Scientist: The target is prefoldin subunit 2 from Debaryomycetaceae: MSTNAEKEQISQKLQQQYNIYQENIAELENQLSSVSMQINEHVIVENTLNGIPAEEKKNRKCFKMIGGVLVNKTVDEVLNILKEEVATLTEQRAKAEAELTKNRKELEKWKTSNHIKIIRGNQPV

The starting nanobody, numbered sequentially along its chain, is: EVQLVESGGGLVQPGGSLRLSCAASGRTVSRYTMGWFRQAPGQEREFVALIAAGSGRTDYSDSAKGRFTISRDNAKNTVYLQMNSLKPEDTGVYFCAAALGSLYIFQYWGQGTQVTVSS

Computed backbone of the complex, before any changes:
């Protein structure tokens, strides 16, 4: 049998678990937003560099800052670096999307298993 | 395409100050990460300061921290480097550079302005 103190402790544990789900989901959403912004920035730079006429590309000097050190790069070398970075970021985005989907499904399953109803305003969530 | 022109270099005594200007044309400087770099004779070009595209976050080399300040005036399409407490080792050609976005790929460069710190 549960006492009033035990019922309050169970409710607090359920609220704590809900907050953990919410925090994990929010972190994954932030990661997705950050990775998507990075991918978009890479695409913008790629488009600008690809817009340079082929003869000018050969003569255009680029420097990439790596750890506080300038490294001389050609336009084509920079384009290859950006391509590889986009591939890595795209993989990171796919992993975060899958984990977000998994966490959302786990939250819904946990809510059903514990008969959780979350009310915002006058309507159930 | 952005074109960059530096000015404000000169001869100054140790402990003195100079303000370098980088006038940009063709594109708005706030879309670029803008940087100042310097090159002493016989040395590689080195990073001094940058101001990030959009946000305006600044970053400095260890030798510039506390003495130099990078700033941006969007209305004048100009980036500045305020140099205080100058030392002989600050002598060199100072270049303004622009990188598209926040990726630190500097592809646009000015022709440089000479700074000489000597008694």
């Amino acid at each position: 049998m549960s006492t009033n103190a035990e019922k309050e402790q169970i409710s607090q544990k359920l609220q704590q678990q809900y907050n953990i789900y919410q925090e994990n989901i929010a972190e994954l959403e932030n990661q997705l937003s950050s990775v998507s912004m990075q991918i978009n920035e890479h695409v913008i730079v790629e488009n600008t560099l690809n817009g340079i006429p082929a003869e000018e590309k050969k003569n255009r000097k680029c420097f990439k800052m790596i750890g506080g050190v300038l490294v001389n790069k050609t336009v084509d070398e920079v384009l290859n670096i950006l391509k590889e970075e986009v591939a890595t970021l795209t993989e990171q985005r796919a992993k975060a999307e899958a984990e977000l989907t998994k966490n959302r499904k786990e939250l819904e399953k946990w809510k059903t298993s514990n008969h959780i109803k979350i009310i915002r305003g006058n309507q159930p969530v | 395409e952005v074109q960059l022109v530096e000015s404000g270099g000169g001869l100054v005594q140790p402990g003195g100050s100079l303000r370098l200007s980088c006038a940009a044309s063709g594109r708005t400087v706030s879309r670029y990460t803008m940087g100042w770099f310097r090159q002493a004779p016989g040395q590689e070009r080195e990073f001094v300061a940058l101001i990030a595209a959009g946000s305006g976050r600044t970053d400095y080399s260890d030798s510039a921290k506390g003495r130099f300040t990078i700033s941006r005036d969007n209305a004048k399409n100009t980036v500045y480097l305020q140099m205080n407490s100058l030392k002989p080792e600050d002598t060199g050609v100072y270049f303004c550079a622009a990188a598209l976005g926040s990726l630190y790929i500097f592809q646009y460069w000015g022709q440089g302005t000479q700074v000489t710190v000597s008694s």

Colleague: All structures and binding outcomes here are computed, and only experiments could confirm them.

Scientist: The first trial puts asparagine in place of Ile105 and aspartate in place of Gln107, both in CDR3. Ile105 rests against target Lys64, Val78 and Leu82, while Gln107 grazes target Thr48, Leu49 and Arg60 through Cys62.

Colleague: The pair is predicted to bind worse, with no reliable pose. Polar groups probably suit these largely hydrophobic surroundings poorly, though either mutation could be responsible.

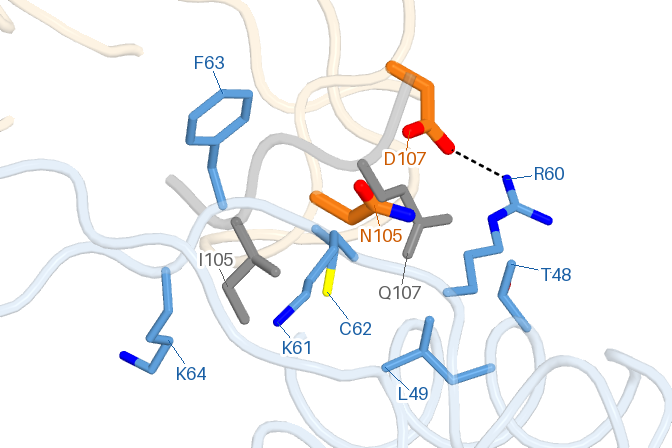
Asn105 and Asp107 near target Leu49 and Arg60 through Lys64, with old side chains gray, new ones orange and target residues blue. Here and below, any dashes link polar atoms that lie close in one sampled model; some don't hold up in repeat predictions, and the text doesn't count them.

Scientist: What about phenylalanine in place of Tyr104? This CDR3 residue lies against target Met65, and their backbones hydrogen-bond.

Colleague: Predicted binding is about the same, so the parent sequence stays. The hydroxyl may be dispensable, but the variant's pose is uncertain.

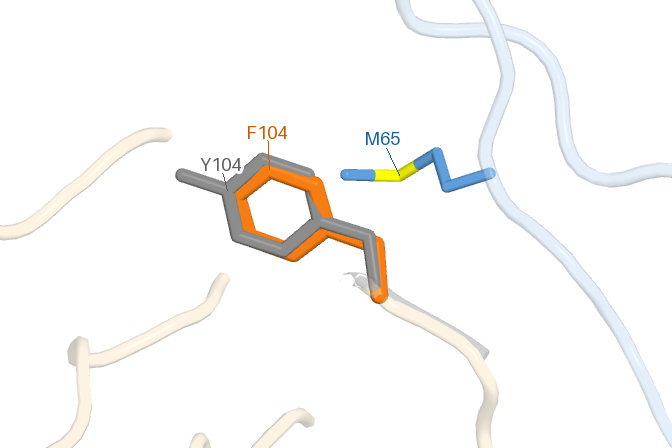
Phenylalanine replacing Tyr104 beside target Met65.

Scientist: Take threonine in place of Ser102 and arginine in place of Phe106, again in CDR3. Ser102 hydrogen-bonds to target Glu41, and Phe106 pairs backbones with target Phe63.

Colleague: The calculation disfavors them and yields no dependable pose. Threonine might crowd its neighbors, or arginine might bring charge onto a nonpolar surface.

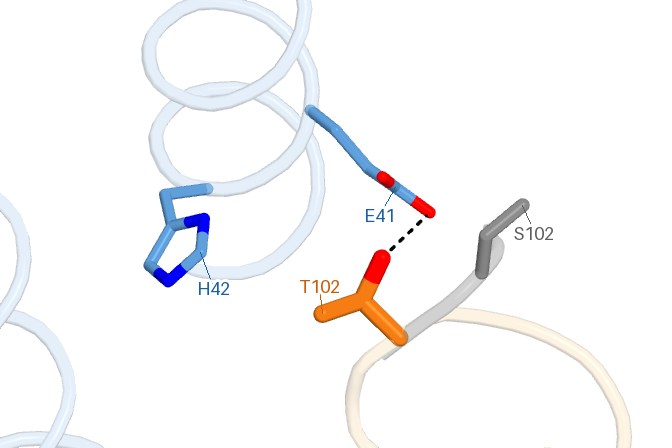
Threonine replacing Ser102 near target Glu41 and His42.

Scientist: And valine alone in place of Gln107, with its glancing contacts around target Leu49 and Arg60?

Colleague: That is predicted to bind far better and becomes the parent sequence. Val107 nestles against target Leu49, Arg60 and Cys62, with a backbone hydrogen bond to Arg60, and the binder's Leu100 now reaches Leu49 too. A compact, strand-favoring hydrophobic residue seems to fit this recess.

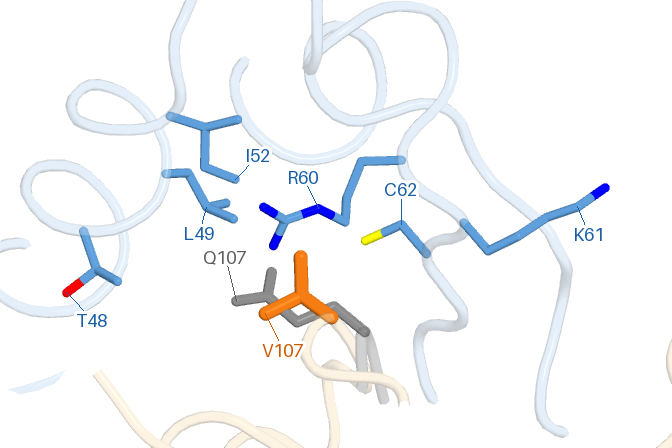
Valine replacing Gln107 among target Leu49, Ile52, Arg60 and Cys62.

Scientist: Next come valine in place of Leu100 and tyrosine in place of Phe106. Leu100, in CDR3, covers target Val45, Thr48 and Leu49, and Phe106 now also touches target Leu70.

Colleague: Predicted binding is much worse, and the pose is unresolved. Valine may fall short of the helix, or the added hydroxyl may be awkward to bury.

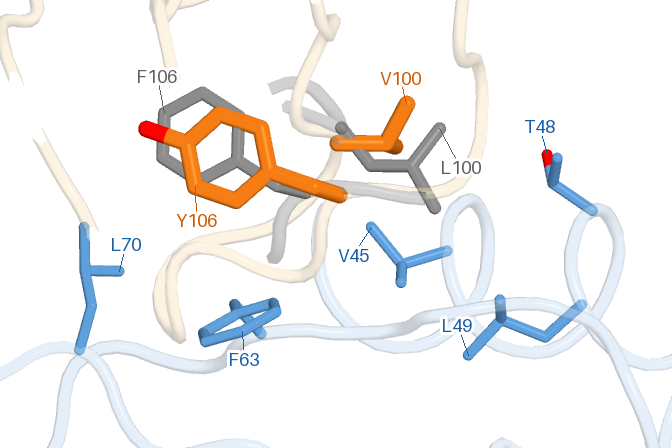
Val100 and Tyr106 overlaid on the parent's pose, near target Val45, Leu49, Phe63 and Leu70.

Scientist: Suppose lysine goes in place of Ser102, the partner of target Glu41, and methionine in place of Ile105, which meets target Lys64, Val78 and Leu82.

Colleague: The calculation is indifferent, so neither is kept. The pose shifts: Lys102 has no lasting contact, and Met105 touches target Lys64, Lys73, Val78 and Ile81. The binder's Arg27 and Arg31 form salt bridges with Glu41, perhaps compensating for the serine.

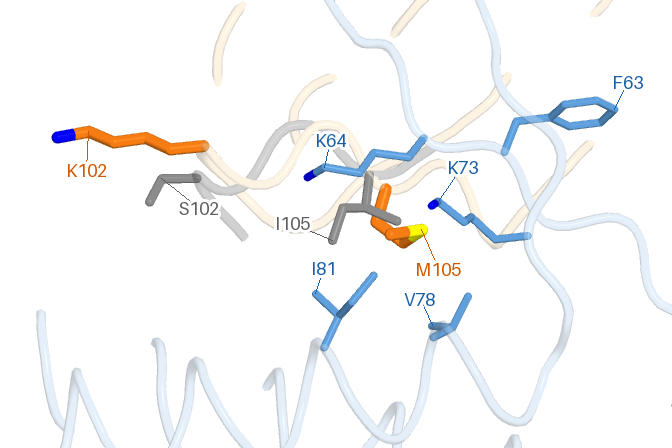
Lys102 and Met105, with the old binder overlaid on the new pose, near target Lys64, Lys73, Val78 and Ile81.

Scientist: How does serine fare in place of Thr28, a CDR1 residue with no stable hold on the target?

Colleague: It is predicted to bind worse. Ser28 makes no lasting contact either. Some contacts rearrange around target Phe63, Met65 and Leu70, but they don't explain the loss.

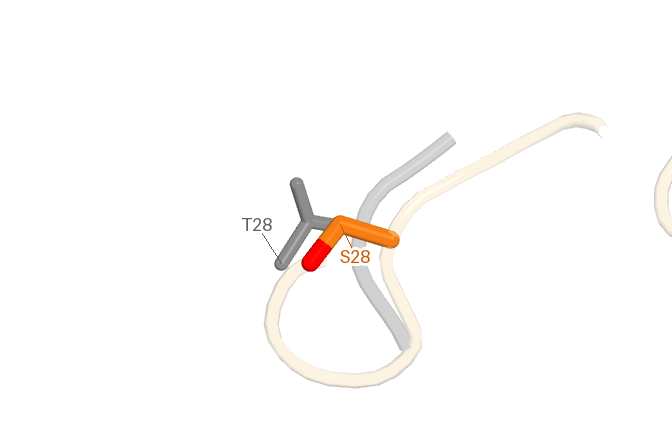
Serine replacing Thr28, with no target residue close enough to show.

Scientist: What of tryptophan in place of Phe106, which pairs with target Phe63 and touches Leu70?

Colleague: The calculation disfavors it. Trp106 keeps the backbone pairing but leans on target Phe63 and Met65, while the binder's framework residues Phe37 and Phe47 lose Phe63 and Leu70, respectively. The larger ring probably disturbs their fit.

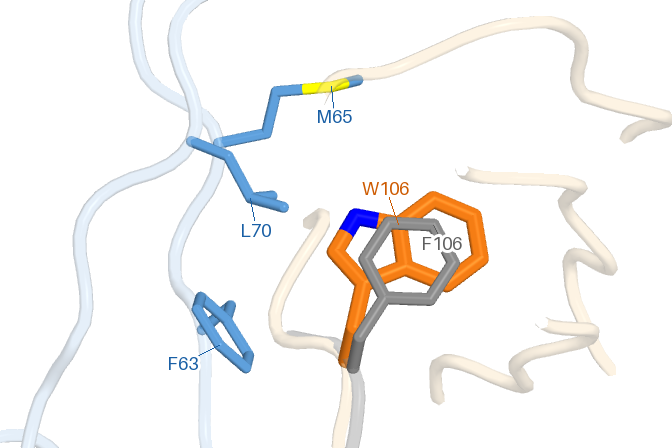
Tryptophan replacing Phe106 among target Phe63, Met65 and Leu70.

Scientist: Then glutamine in place of Tyr108, a CDR3 residue that only brushes target Thr48 and Arg60?

Colleague: This one is favored by the calculation and joins Val107 in the parent sequence. Gln108 has no persistent target contact, so the interface offers no clear reason.

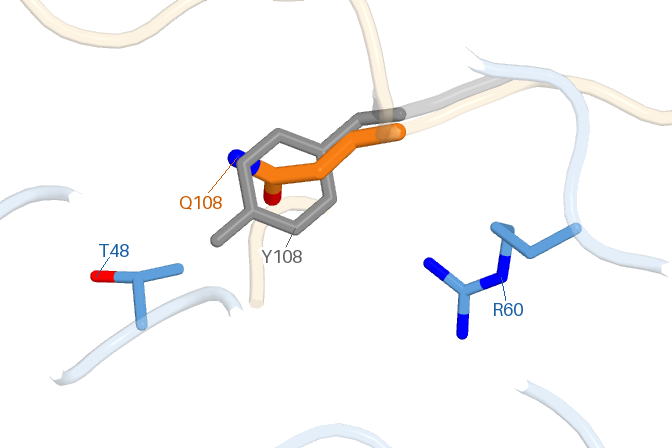
Glutamine replacing Tyr108 near target Thr48 and Arg60.

Scientist: Consider tyrosine in place of Leu103 with methionine in place of Ile105. Leu103, in CDR3, sits against target Glu41, His42 and Val45, and Ile105 against Lys64, Val78 and Leu82.

Colleague: Together they are predicted to bind far worse. The pose moves, Tyr103 meets target His42 and Glu85, Met105 misses Leu82, and the binder's Ser102 loses a hydrogen bond to Glu41. Methionine appeared earlier in a neutral pair, so I suspect the bulky tyrosine, without proof.

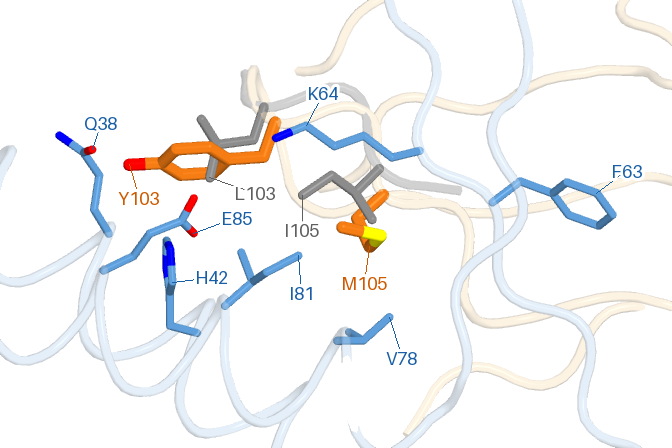
Tyr103 and Met105, with the old binder overlaid on the new pose, near target His42, Lys64, Val78 and Glu85.

Scientist: How about valine in place of Tyr104, beside target Met65, and glutamine in place of Ile105, beside target Val78 and Leu82?

Colleague: They are strongly disfavored by the calculation, and no trustworthy pose emerges. Losing the ring, making position 105 polar, or both could weaken hydrophobic packing.

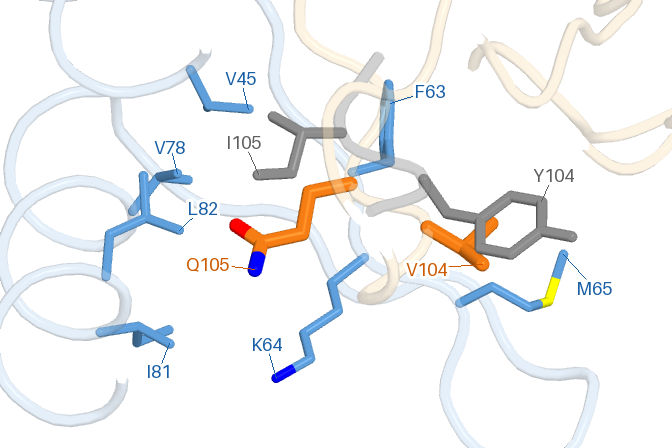
Val104 and Gln105 near target Lys64, Met65, Val78 and Leu82.

Scientist: Another trial has alanine in place of Thr33 and arginine in place of Gly101. Thr33, in CDR1, lacks regular target contact, and Gly101, in CDR3, just skims target Glu41.

Colleague: The variant is predicted to bind better, and both mutations carry forward. Arg101 lies along target Glu41, Ile44 and Val45 and forms a salt bridge with Glu41, which the binder's Leu103 no longer touches. Ala33 stays clear of the target. Arginine's long stem and positive tip plausibly explain the gain, but it isn't tested alone.

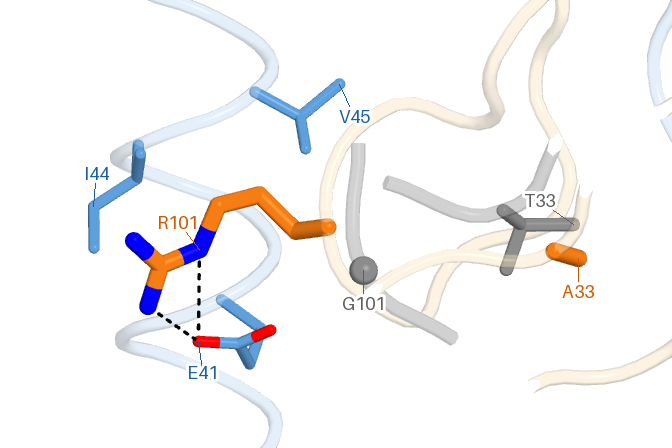
The Ala33 and Arg101 mutations, with target Glu41, Ile44 and Val45.

Scientist: What follows from alanine in place of Leu100 and leucine in place of Ile105? The first old residue covers target Val45, Thr48 and Leu49, the second Lys64, Val78 and Leu82.

Colleague: A large drop in predicted binding. Leu105 keeps those partners, but Ala100 merely grazes target Glu41, and the binder's Arg101 loses its salt bridge. Shortening position 100 is the likelier cause, since it uncovers the helix.

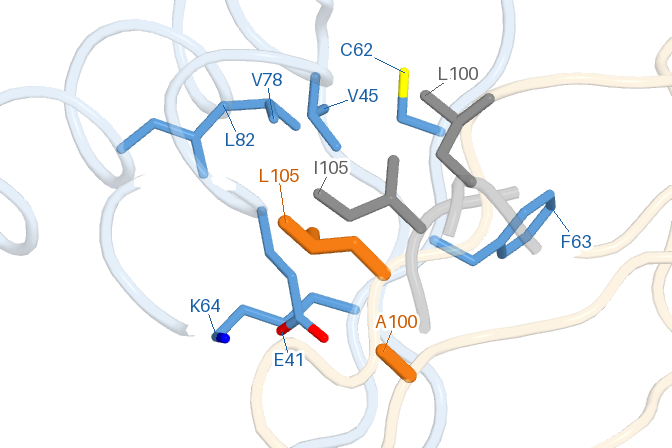
Ala100 and Leu105 near target Glu41, Val45, Val78 and Leu82.

Scientist: And phenylalanine in place of Leu103, against target His42 and Val45, plus aspartate in place of Tyr104, against target Met65?

Colleague: The calculation heavily disfavors the combination and cannot place it with confidence. A ring may crowd position 103, and a carboxylate is a poor partner for methionine, but their effects can't be separated.

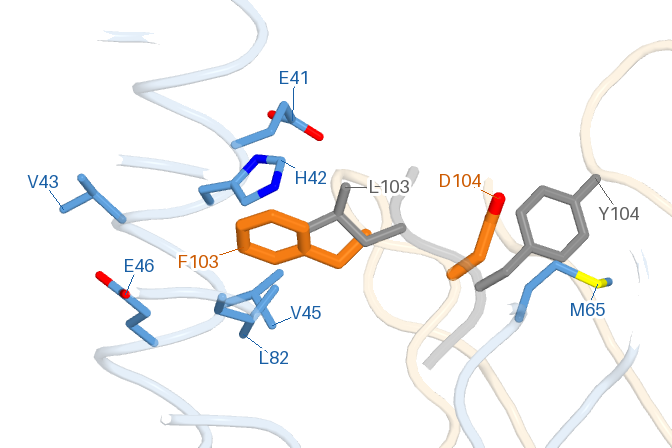
Phe103 and Asp104 overlaid on the parent's pose, near target His42, Val45 and Met65.

Scientist: Now isoleucine alone in place of Phe106, next to target Phe63 and Leu70.

Colleague: It is predicted to bind much worse, with no settled pose. Since tryptophan also loses, the site seems to need phenylalanine's size and flat shape as well as its hydrophobicity.

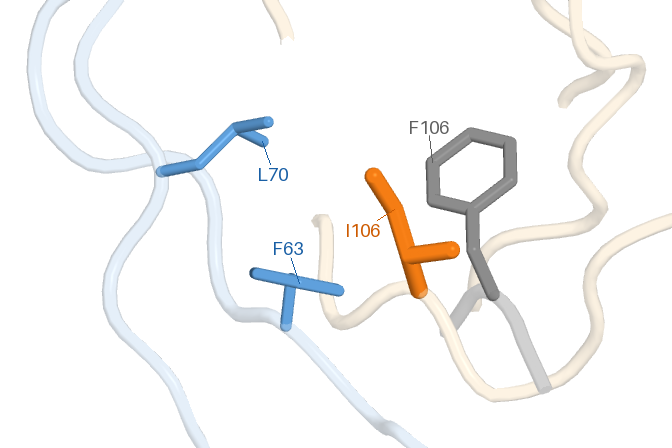
Isoleucine replacing Phe106 beside target Phe63 and Leu70.

Scientist: Does serine in place of Arg57 matter? That CDR2 residue has no sustained target contact.

Colleague: Predicted binding hardly changes, and the parent sequence stands. Ser57 also stays off the target, which probably explains why.

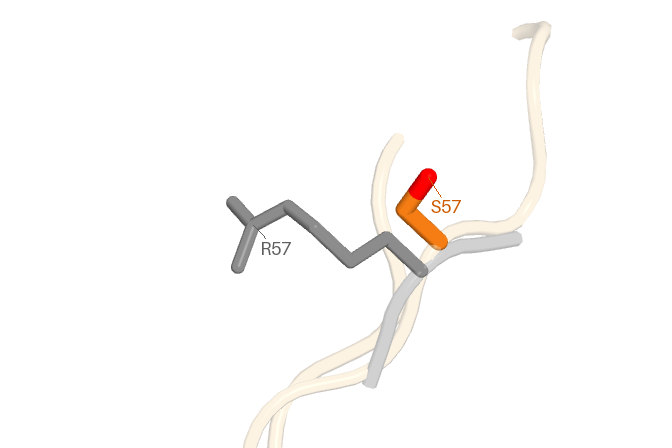
Serine replacing Arg57, with no target residue near enough to show.

Scientist: And glycine in place of Tyr104, which meets target Met65 through both ring and backbone?

Colleague: Glycine is sharply disfavored by the calculation. The backbone hydrogen bond survives, but the ring's packing goes, and the binder's Leu100 loses target Thr48 and Leu49. Given phenylalanine's neutral result, a ring likely helps by covering Met65 and steadying the loop.

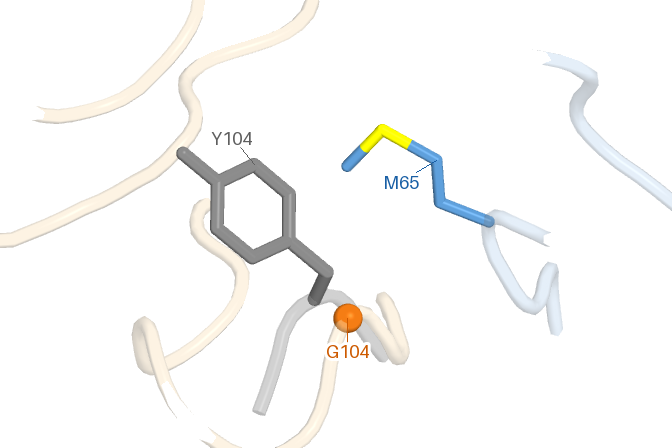
Glycine replacing Tyr104 beside target Met65.

Scientist: Which design comes out best overall?

Colleague: The one with Ala33, Arg101, Val107 and Gln108, which has a confidently modelled interface and is predicted to bind far better than the start: EVQLVESGGGLVQPGGSLRLSCAASGRTVSRYAMGWFRQAPGQEREFVALIAAGSGRTDYSDSAKGRFTISRDNAKNTVYLQMNSLKPEDTGVYFCAAALRSLYIFVQWGQGTQVTVSS

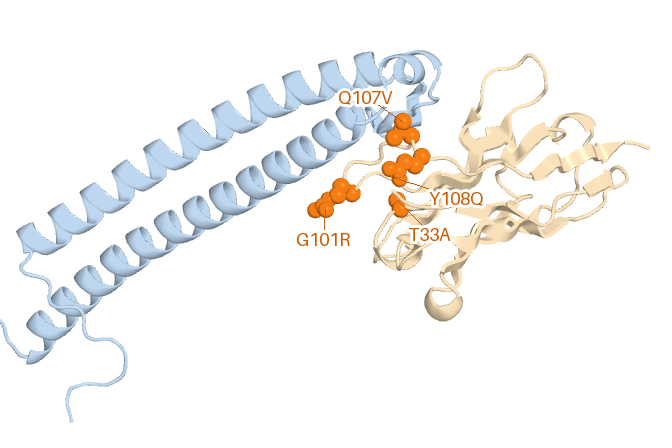
The final complex, with the target pale blue, the binder pale orange and the mutated side chains as orange spheres.

Scientist: So what does this target want from a binder?

Colleague: The predictions favor a CDR3 that pairs its backbone with the target's strand at Phe63 and Met65 and presents well-sized hydrophobic side chains. That means an aromatic ring at binder position 104, phenylalanine at 106 and a compact valine at 107, the clearest single gain. They also favor keeping Leu100 and Leu103 against the helix around target Val45, and an aliphatic residue at 105 against target Val78 and Leu82.

Target Glu41 suits polar partners, here Ser102 and probably Arg101. The binder's framework residues Phe37, Arg45, Phe47 and Trp109 cover target Lys61, Phe63 and Leu70, and its Glu44 forms a salt bridge with Lys61.

The predictions argue against stripping the ring from 104 or resizing 106. Less certainly, because those mutations come in pairs, they discourage shortening 100, putting rings at 103 and making 105 polar.